# Mutating an antibody Fv against a DUF167 protein

The target was a DUF167 domain-containing protein from the Parcubacteria group.

Target sequence: MKEYRIKVLAEQKRESVERARDGRLLVSVNAKRVEGRANERARGLVAEFLSVPVCDVSIVRGHNLPTKTIRVRTA

Starting Fv, with VH and VL each numbered sequentially: VH: QVQLQQPGAELVKPGASVKLSCKASGYDFELAIMNWVKQRPGQGLEWIGNILPFIDRINYNERFKSKATLTVDTSSSTAYMQLSSLTSDDSAVYYCARSYHVSNHEFYWGQGTLVTVSA VL: EIVMTQAAPSVPVTPGESVSISCRSSKSLLSSNGILRLYWFLQRPGQSPQLLIYRGSNRASGVPDRFSGSGSGTAFTLRISRVEAEDVGVYYCLQTDETSWTFGAGTKLELK

Predicted complex (target, then binder):
């Protein structure tokens, strides 16, 4: 399993996963910043980017913060 | 713009190995999946495997696990496929293809490398 | 493992006609996220494959609107309205599961 730091930008017109200057993944989602919707969409985009099932991607720290740590099951 | 550069041809002897290259430009190499595809003359496309450099994840088609080895060099944005123990069945065109990325849904293909295995 | 079937190995066509090319999967290609993991490619003679349709029905950049993809679950269709000479080649469907990808065997579009 590997852990990655991401920054989630909610309420964006275009969805993307990009590399930030500091090495984090910058995850832009078109979901609202309420009731975990942005977190769920961010998990979906990361899973799609990594080509893994969504159930293999979890947020392990920073649920209520823009900067989060995700854990990915790689095997 | 996305470009994938492959050598045009490789001539190799039976029993040898060859390492095919695919140099990428125009995108963040680590954040997209690189695929390898085989096409024998007059035949269809066969997926060999892929690699996602960001997490070093490699998937192989079971039929190619003992034949192909996928690697990358992120400093040169180059993907490699080594084919071992070559036989005439390995004579084919081998394509690299960058598959879907979440920020760009389109696939991009190299021009292919013709590998000819002959004595 | 998912089997992709293109039942017709070739389809003859007269320029100006409309044609449909079929592809079937042994398993649903709809992901848990609602994404249809189905793609169509054209390979013209002597060329690399070219993406036509991604995620079941979305045209790739530069692909004319006379190409359209449809279908759901396990049955898929590529439709080409008003076929032109440049449309000659072999059409492949592709499924993109997370760990294993499968091309169909291809359908050759030929001018009569």
């Amino acid at each position: 399993m590997k852990e990655y730091r991401i920054k989630v930008l909610a309420e964006q017109k275009r969805e993307s996963v990009e590399r930030a200057r500091d090495g984090r993944l910058l995850v832009s989602v078109n979901a609202k910043r309420v009731e975990g919707r942005a977190n769920e969409r961010a998990r979906g985009l990361v899973a799609e980017f990594l080509s893994v099932p969504v159930c293999d991607v979890s947020i392990v720290r920073g649920h209520n913060l823009p900067t989060k740590t995700i854990r990915v099951r790689t095997a | 713009q996305v470009q994938l550069q492959q050598p045009g041809a490789e001539l190799v002897k039976p029993g040898a190995s060859v390492k095919l290259s695919c140099k990428a430009s125009g995108y963040d190499f680590e954040l997209a999946i690189m695929n390898w595809v085989k096409q024998r003359p007059g035949q269809g496309l066969e997926w060999i495997g892929n690699i996602l450099p960001f997490i070093d994840r490699i998937n192989y088609n079971e039929r190619f696990k003992s034949k192909a080895t996928l690697t990358v060099d992120t400093s040169s944005s180059t993907a490699y496929m080594q084919l071992s123990s070559l036989t005439s069945d390995d004579s084919a065109v081998y394509y690299c293809a960058r598959s879907y990325h979440v920020s760009n849904h389109e696939f991009y293909w190299g021009q292919g490398t013709l590998v000819t295995v002959s004595a | 493992e998912i089997v992709m079937t293109q039942a017709a190995p070739s389809v003859p066509v007269t320029p100006g006609e409309s044609v449909s090319i079929s592809c079937r999967s042994s398993k649903s290609l709809l992901s848990s996220n609602g994404i249809l993991r189905l793609y169509w490619f054209l390979q013209r003679p002597g060329q690399s494959p070219q993406l036509l349709i991604y995620r079941g029905s979305n045209r790739a950049s530069g692909v004319p609107d006379r190409f359209s993809g449809s279908g759901s679950g396990t049955a898929f269709t590529l439709r080409i309205s008003r076929v032109e000479a440049e449309d000659v080649g072999v059409y492949y469907c592709l499924q993109t599961d997370e760990t294993s990808w499968t091309f169909g065997a291809g359908t050759k579009l030929e001018l009569k």

Every structure and change in binding described here was predicted by computation, and none was measured.

## The VH loops around target F49 and L50

With VH D56W+R57M installed, the first design was predicted to be a far inferior binder. In CDR-H2, R57 had hydrogen-bonded to the backbone of target L50 and S51, while D56 had grazed target K2. Methionine cannot donate those bonds, but the variant could not be placed reliably, so this explanation remained an inference.

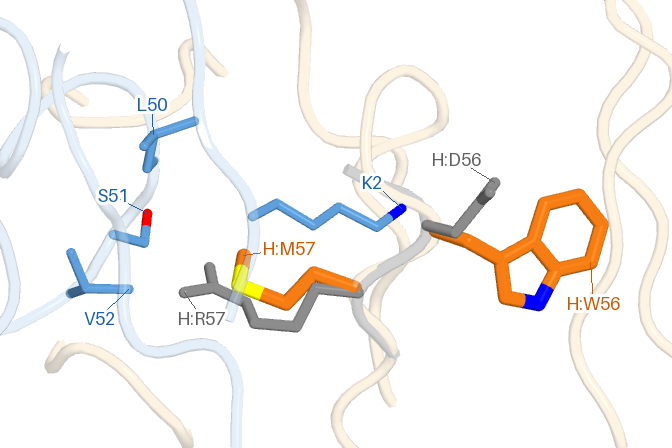
VH D56W+R57M overlaid on the parent pose near target K2, L50, S51 and V52, with old side chains gray, new ones orange and target residues blue. The close-ups each come from a single predicted structure, whose polar contacts are dashed; the text counts only contacts that most of the models share.

The modelled interface after VH L52F+F54L+H101N was plausibly much more stable. In CDR-H2, F52 reached target F49 as well as L50, while L54 kept target Y4 and exchanged L25 and L50 for F49. In CDR-H3, N101 retained the histidine's packing against target F49 and added hydrogen bonds to that residue's backbone and to target S51. VH Y100 also engaged target V17 and F49. No single mutation could be credited, and all three entered the parent sequence.

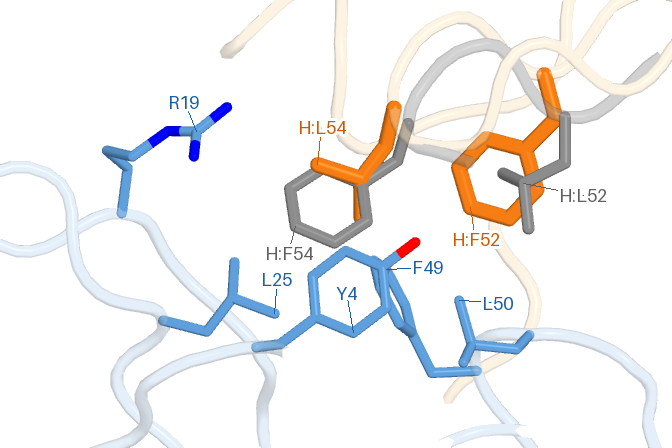
VH L52F+F54L beside target Y4, R19, L25, F49 and L50.

The VH F52L+N101I + VL I35N variant was expected to bind far less strongly. VH L52 lost target F49, and VH I101, lacking an amide, gave up the hydrogen bonds to target F49 and S51. In CDR-L1, N35 lost the isoleucine's packing against target E48. New contacts elsewhere evidently did not compensate.

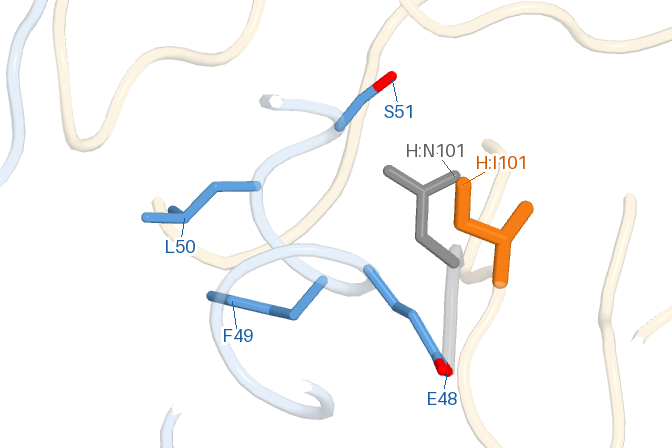
VH N101I beside target E48, F49, L50 and S51.

With VH R57Q+N101S+V102I installed, the predicted binder was much poorer. Q57 lost the bond to the target L50 backbone, and S101 seemed too short to reach target F49 and S51. I102 still lay against target L45 and F49, trading S16 for E48, but neighbouring VH Y100 disengaged.

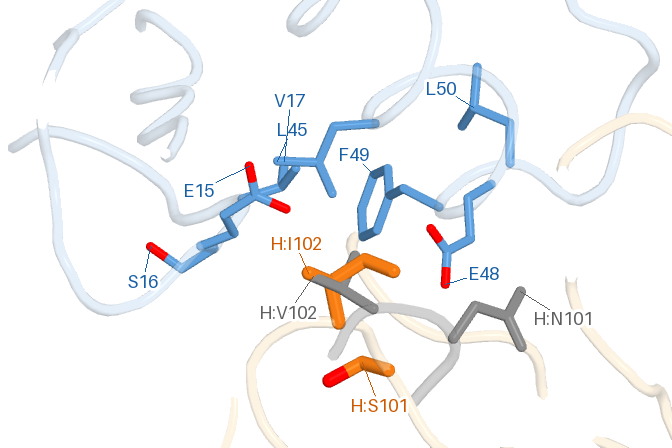
VH N101S+V102I near target S16, L45, E48 and F49.

After VH L31I+S103D, the interface was computed to be far less stable, and no dependable pose emerged. L31 in CDR-H1 had nestled against target E18, R19 and F49, while S103 in CDR-H3 had brushed target E15. Branching nearer the backbone may have spoiled the first fit, or aspartate may have been repelled by target E15.

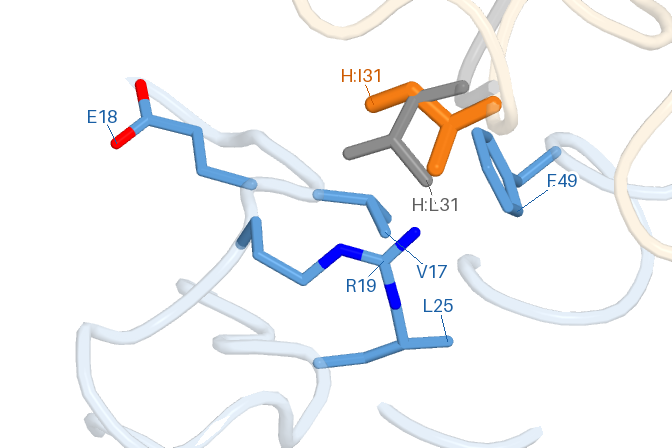
VH L31I overlaid on the parent pose near target E18, R19, L25 and F49.

## CDR-L1 at target E48 and the neighbouring loops

The VH P53L + VL S31N+I35V variant probably bound more strongly, according to the prediction. VL N31 formed a hydrogen bond to target E48 that the shorter serine had not made, and VL V35 preserved the packing against that glutamate. VH position 53 had no lasting contact before or after, although adjacent L54 gained a backbone hydrogen bond to target Y4 and contact with target L50. This design became the parent sequence.

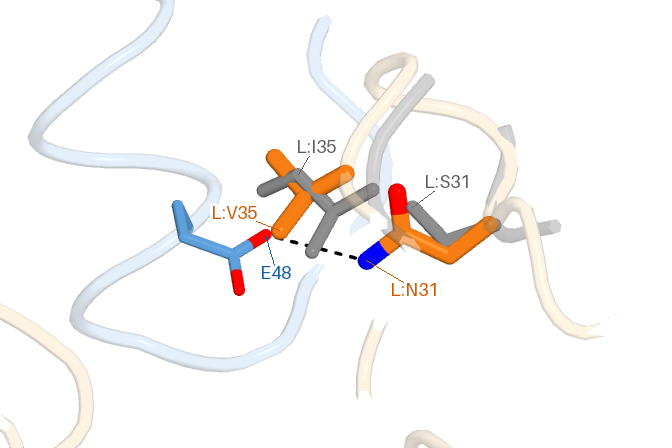
VL S31N+I35V beside target E48.

With VH I55M+Y100L + VL R37N installed, the Fv was predicted to be an inferior binder. VH M55 kept target L50 but lost T74. VH L100, with neither ring nor hydroxyl, lost the bond to the target V17 backbone and only skimmed target F49. Target E48 also lost its salt bridge with VL R37 and its hydrogen bond with VL N31.

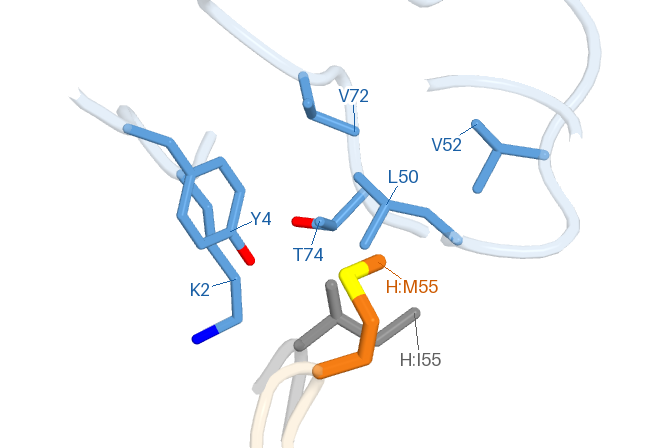
VH I55M near target Y4, L50, V72 and T74.

The modelled interface after VH Y100L + VL S100P was plausibly less stable. Leucine again surrendered the tyrosine's hold on target V17 and F49, while VL position 100, in CDR-L3, made no lasting contact as either residue. The repeated setback suggested that the tyrosine mattered, though proline may have disturbed its own loop, where VL E98 left target S51.

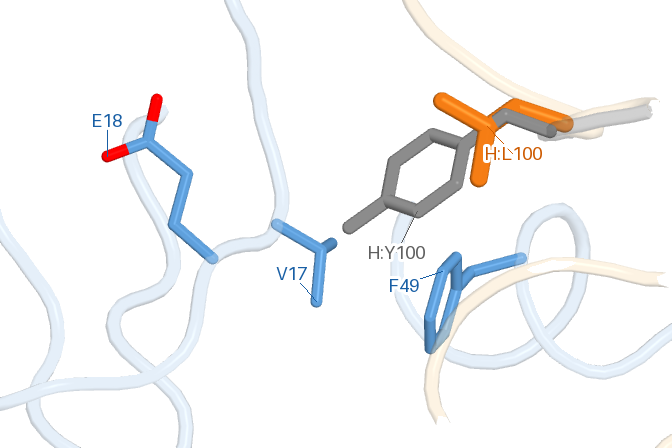
VH Y100L beside target V17, E18 and F49.

The VH D28V+S103A + VL R37A variant was expected to bind much less strongly. Uncharged side chains erased the salt bridges from VH D28 to target R19 and from VL R37 to target E48. VH A103 also lost the serine's contact with target S16, but the missing charge pairs seemed the likelier cause.

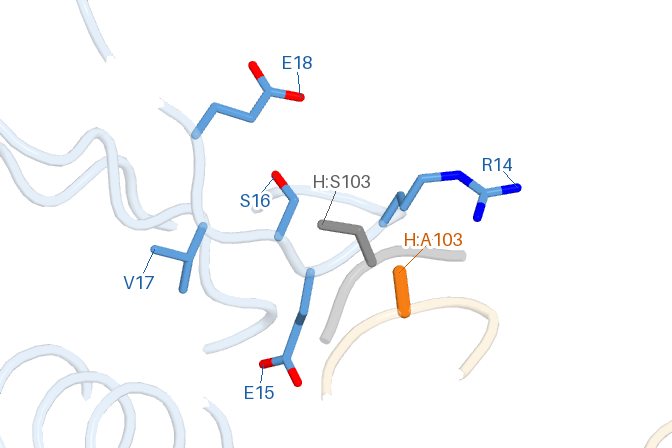
VH S103A near target E15, S16 and V17.

## The CDR-H3 tip and CDR-H2

With VH F52V+V102L + VL V35L installed, the predicted binder was far inferior. VH V52 kept target L50 but could not match the ring's reach to F49, which VH L54 also lost. VH L102 traded target S16 for V17, and VL L35 stayed against target E48. Poorer coverage of target F49 offered one explanation.

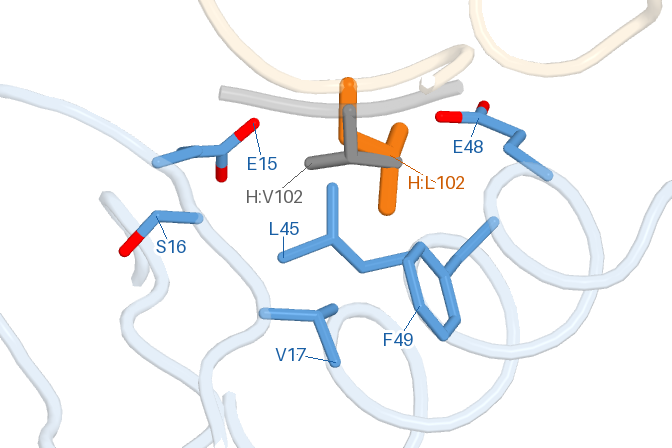
VH V102L among target S16, V17, L45, E48 and F49.

After VH M34T+S103G, the computed interface was plausibly more stable. Position 34 in CDR-H1 had no persistent target contact either way. G103 only brushed target E15 and S16, where serine had rested against S16, yet VH V102 gained target V17. Glycine may have let the loop settle closer, although its effect could not be separated from that of M34T. Both mutations joined the parent sequence.

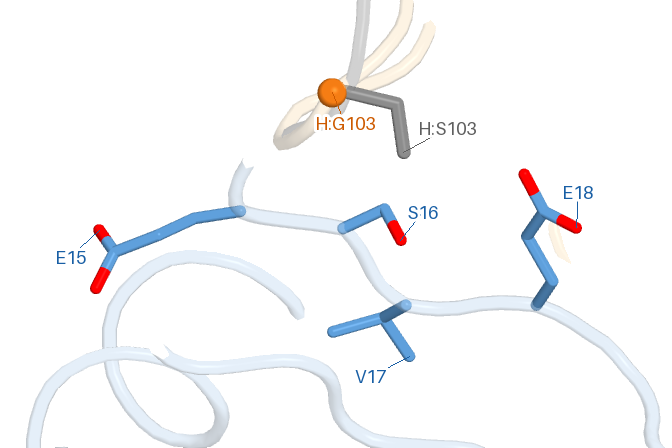
VH S103G beside target E15, S16, V17 and E18.

The VH I55W+R57Y+Y100G variant was predicted to bind far less strongly. W55 spread across target K2, Y4, L50 and V72, where isoleucine had met L50 and T74. However, Y57 lost the bonds to the backbone of target L50 and S51, and G100 abandoned target V17 and F49. Broader packing apparently could not replace those anchors.

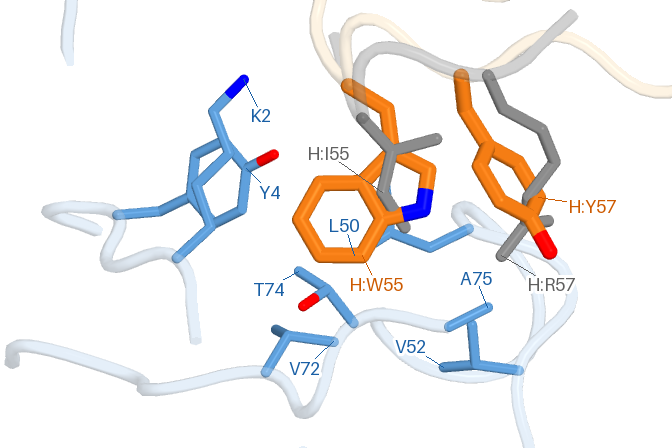
VH I55W+R57Y near target K2, Y4, L50, V72 and T74.

## The VH loops from target R19 to Y4

With VH E30G+V102N installed, the Fv was expected to be a much poorer binder. E30 in CDR-H1 had formed a salt bridge with target R19, and V102 had fitted among target S16, V17, L45, E48 and F49. The variant's pose was uncertain, but removing a charge pair and putting an amide against a largely nonpolar patch could both have been costly.

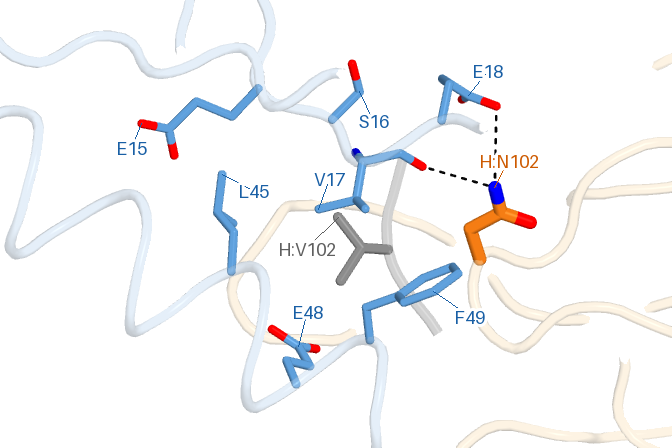
VH V102N overlaid on the parent pose near target S16, V17, L45, E48 and F49.

The modelled interface after VH F52L+L54W+I55T was plausibly less stable. L52 lost target F49 and only grazed L50 and S51. W54 reached target R19 but gave up L50 and the backbone hydrogen bond to Y4, while T55 lost target T74. VH N101 also released target F49, and new CDR-L1 contacts apparently did not make up the difference.

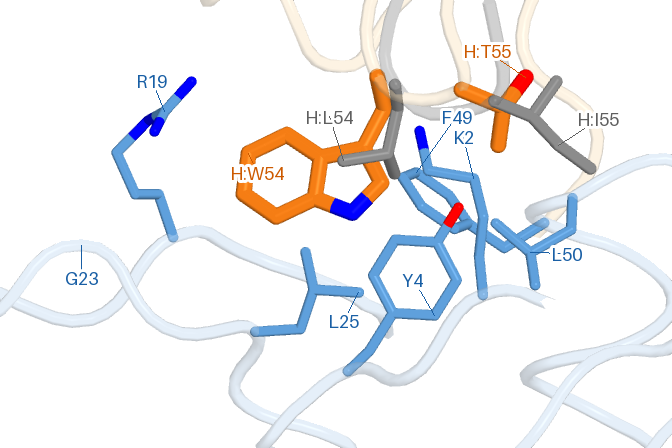
VH L54W+I55T near target Y4, R19, L25, F49 and L50.

The VH I33P+L54F + VL W101Y variant probably bound less strongly, as predicted. VH F54 packed against the same target residues as leucine but lost the hydrogen bond to target Y4. VH F52 and I55 both slipped off target L50, perhaps crowded by the ring. The other mutated positions had no lasting target contact before or after, although indirect effects remained possible.

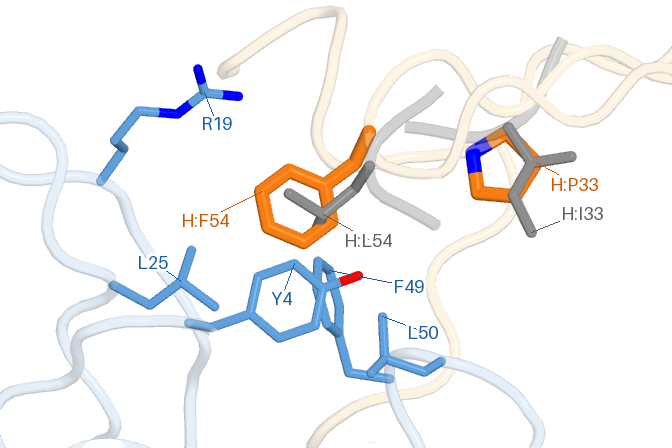
VH I33P+L54F with target Y4, R19, L25, F49 and L50.

With VH E30T+L53A+N104D installed, the predicted binder was inferior. T30 reduced the salt bridge with target R19 to a hydrogen bond. Positions 53 and 104 stayed out of regular contact, but VH L54 lost its bond to target Y4 and its packing against target L50. Both had appeared alongside VH P53L, suggesting that L53 helped shape CDR-H2.

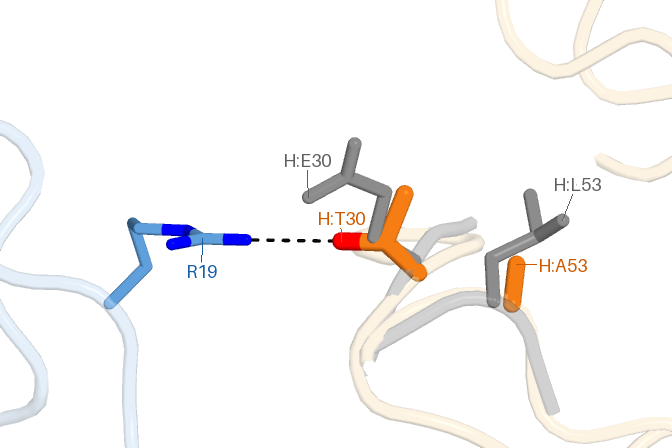
VH E30T+L53A with target R19.

## The whole interface

The best design carried VH M34T+L52F+P53L+F54L+H101N+S103G and VL S31N+I35V. It was predicted to bind far better than the starting Fv, with a confidently modelled interface.

Final sequence: VH: QVQLQQPGAELVKPGASVKLSCKASGYDFELAITNWVKQRPGQGLEWIGNIFLLIDRINYNERFKSKATLTVDTSSSTAYMQLSSLTSDDSAVYYCARSYNVGNHEFYWGQGTLVTVSA VL: EIVMTQAAPSVPVTPGESVSISCRSSKSLLNSNGVLRLYWFLQRPGQSPQLLIYRGSNRASGVPDRFSGSGSGTAFTLRISRVEAEDVGVYYCLQTDETSWTFGAGTKLELK

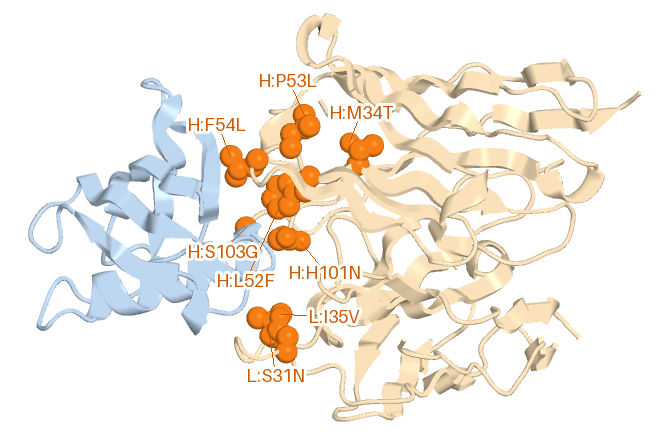
The final complex, with the target pale blue, the binder pale orange and side chains that differ from the start as orange spheres.

The predictions favored a hydrophobic core around target F49 and L50, built from an aromatic ring at VH 52 and moderately sized aliphatic side chains at VH 31, 54, 55 and 102. Around it, they favored hydrogen-bond donors facing the target backbone: VH R57 for L50 and S51, VH Y100 for V17, and VH N101 for E48 and F49. They also favored complementary partners for the target's charges, with VH D28 and E30 at target R19, and VL R37, supported by the amides of VL N31 and N33, at target E48.

Designs fared worse when they removed those charges or donors, shrank VH 52, or added bulk at VH 54 or 102, while leucine at VH 53 and glycine at VH 103 accompanied gains. Because mutations always came in groups, each positional preference remained an inference.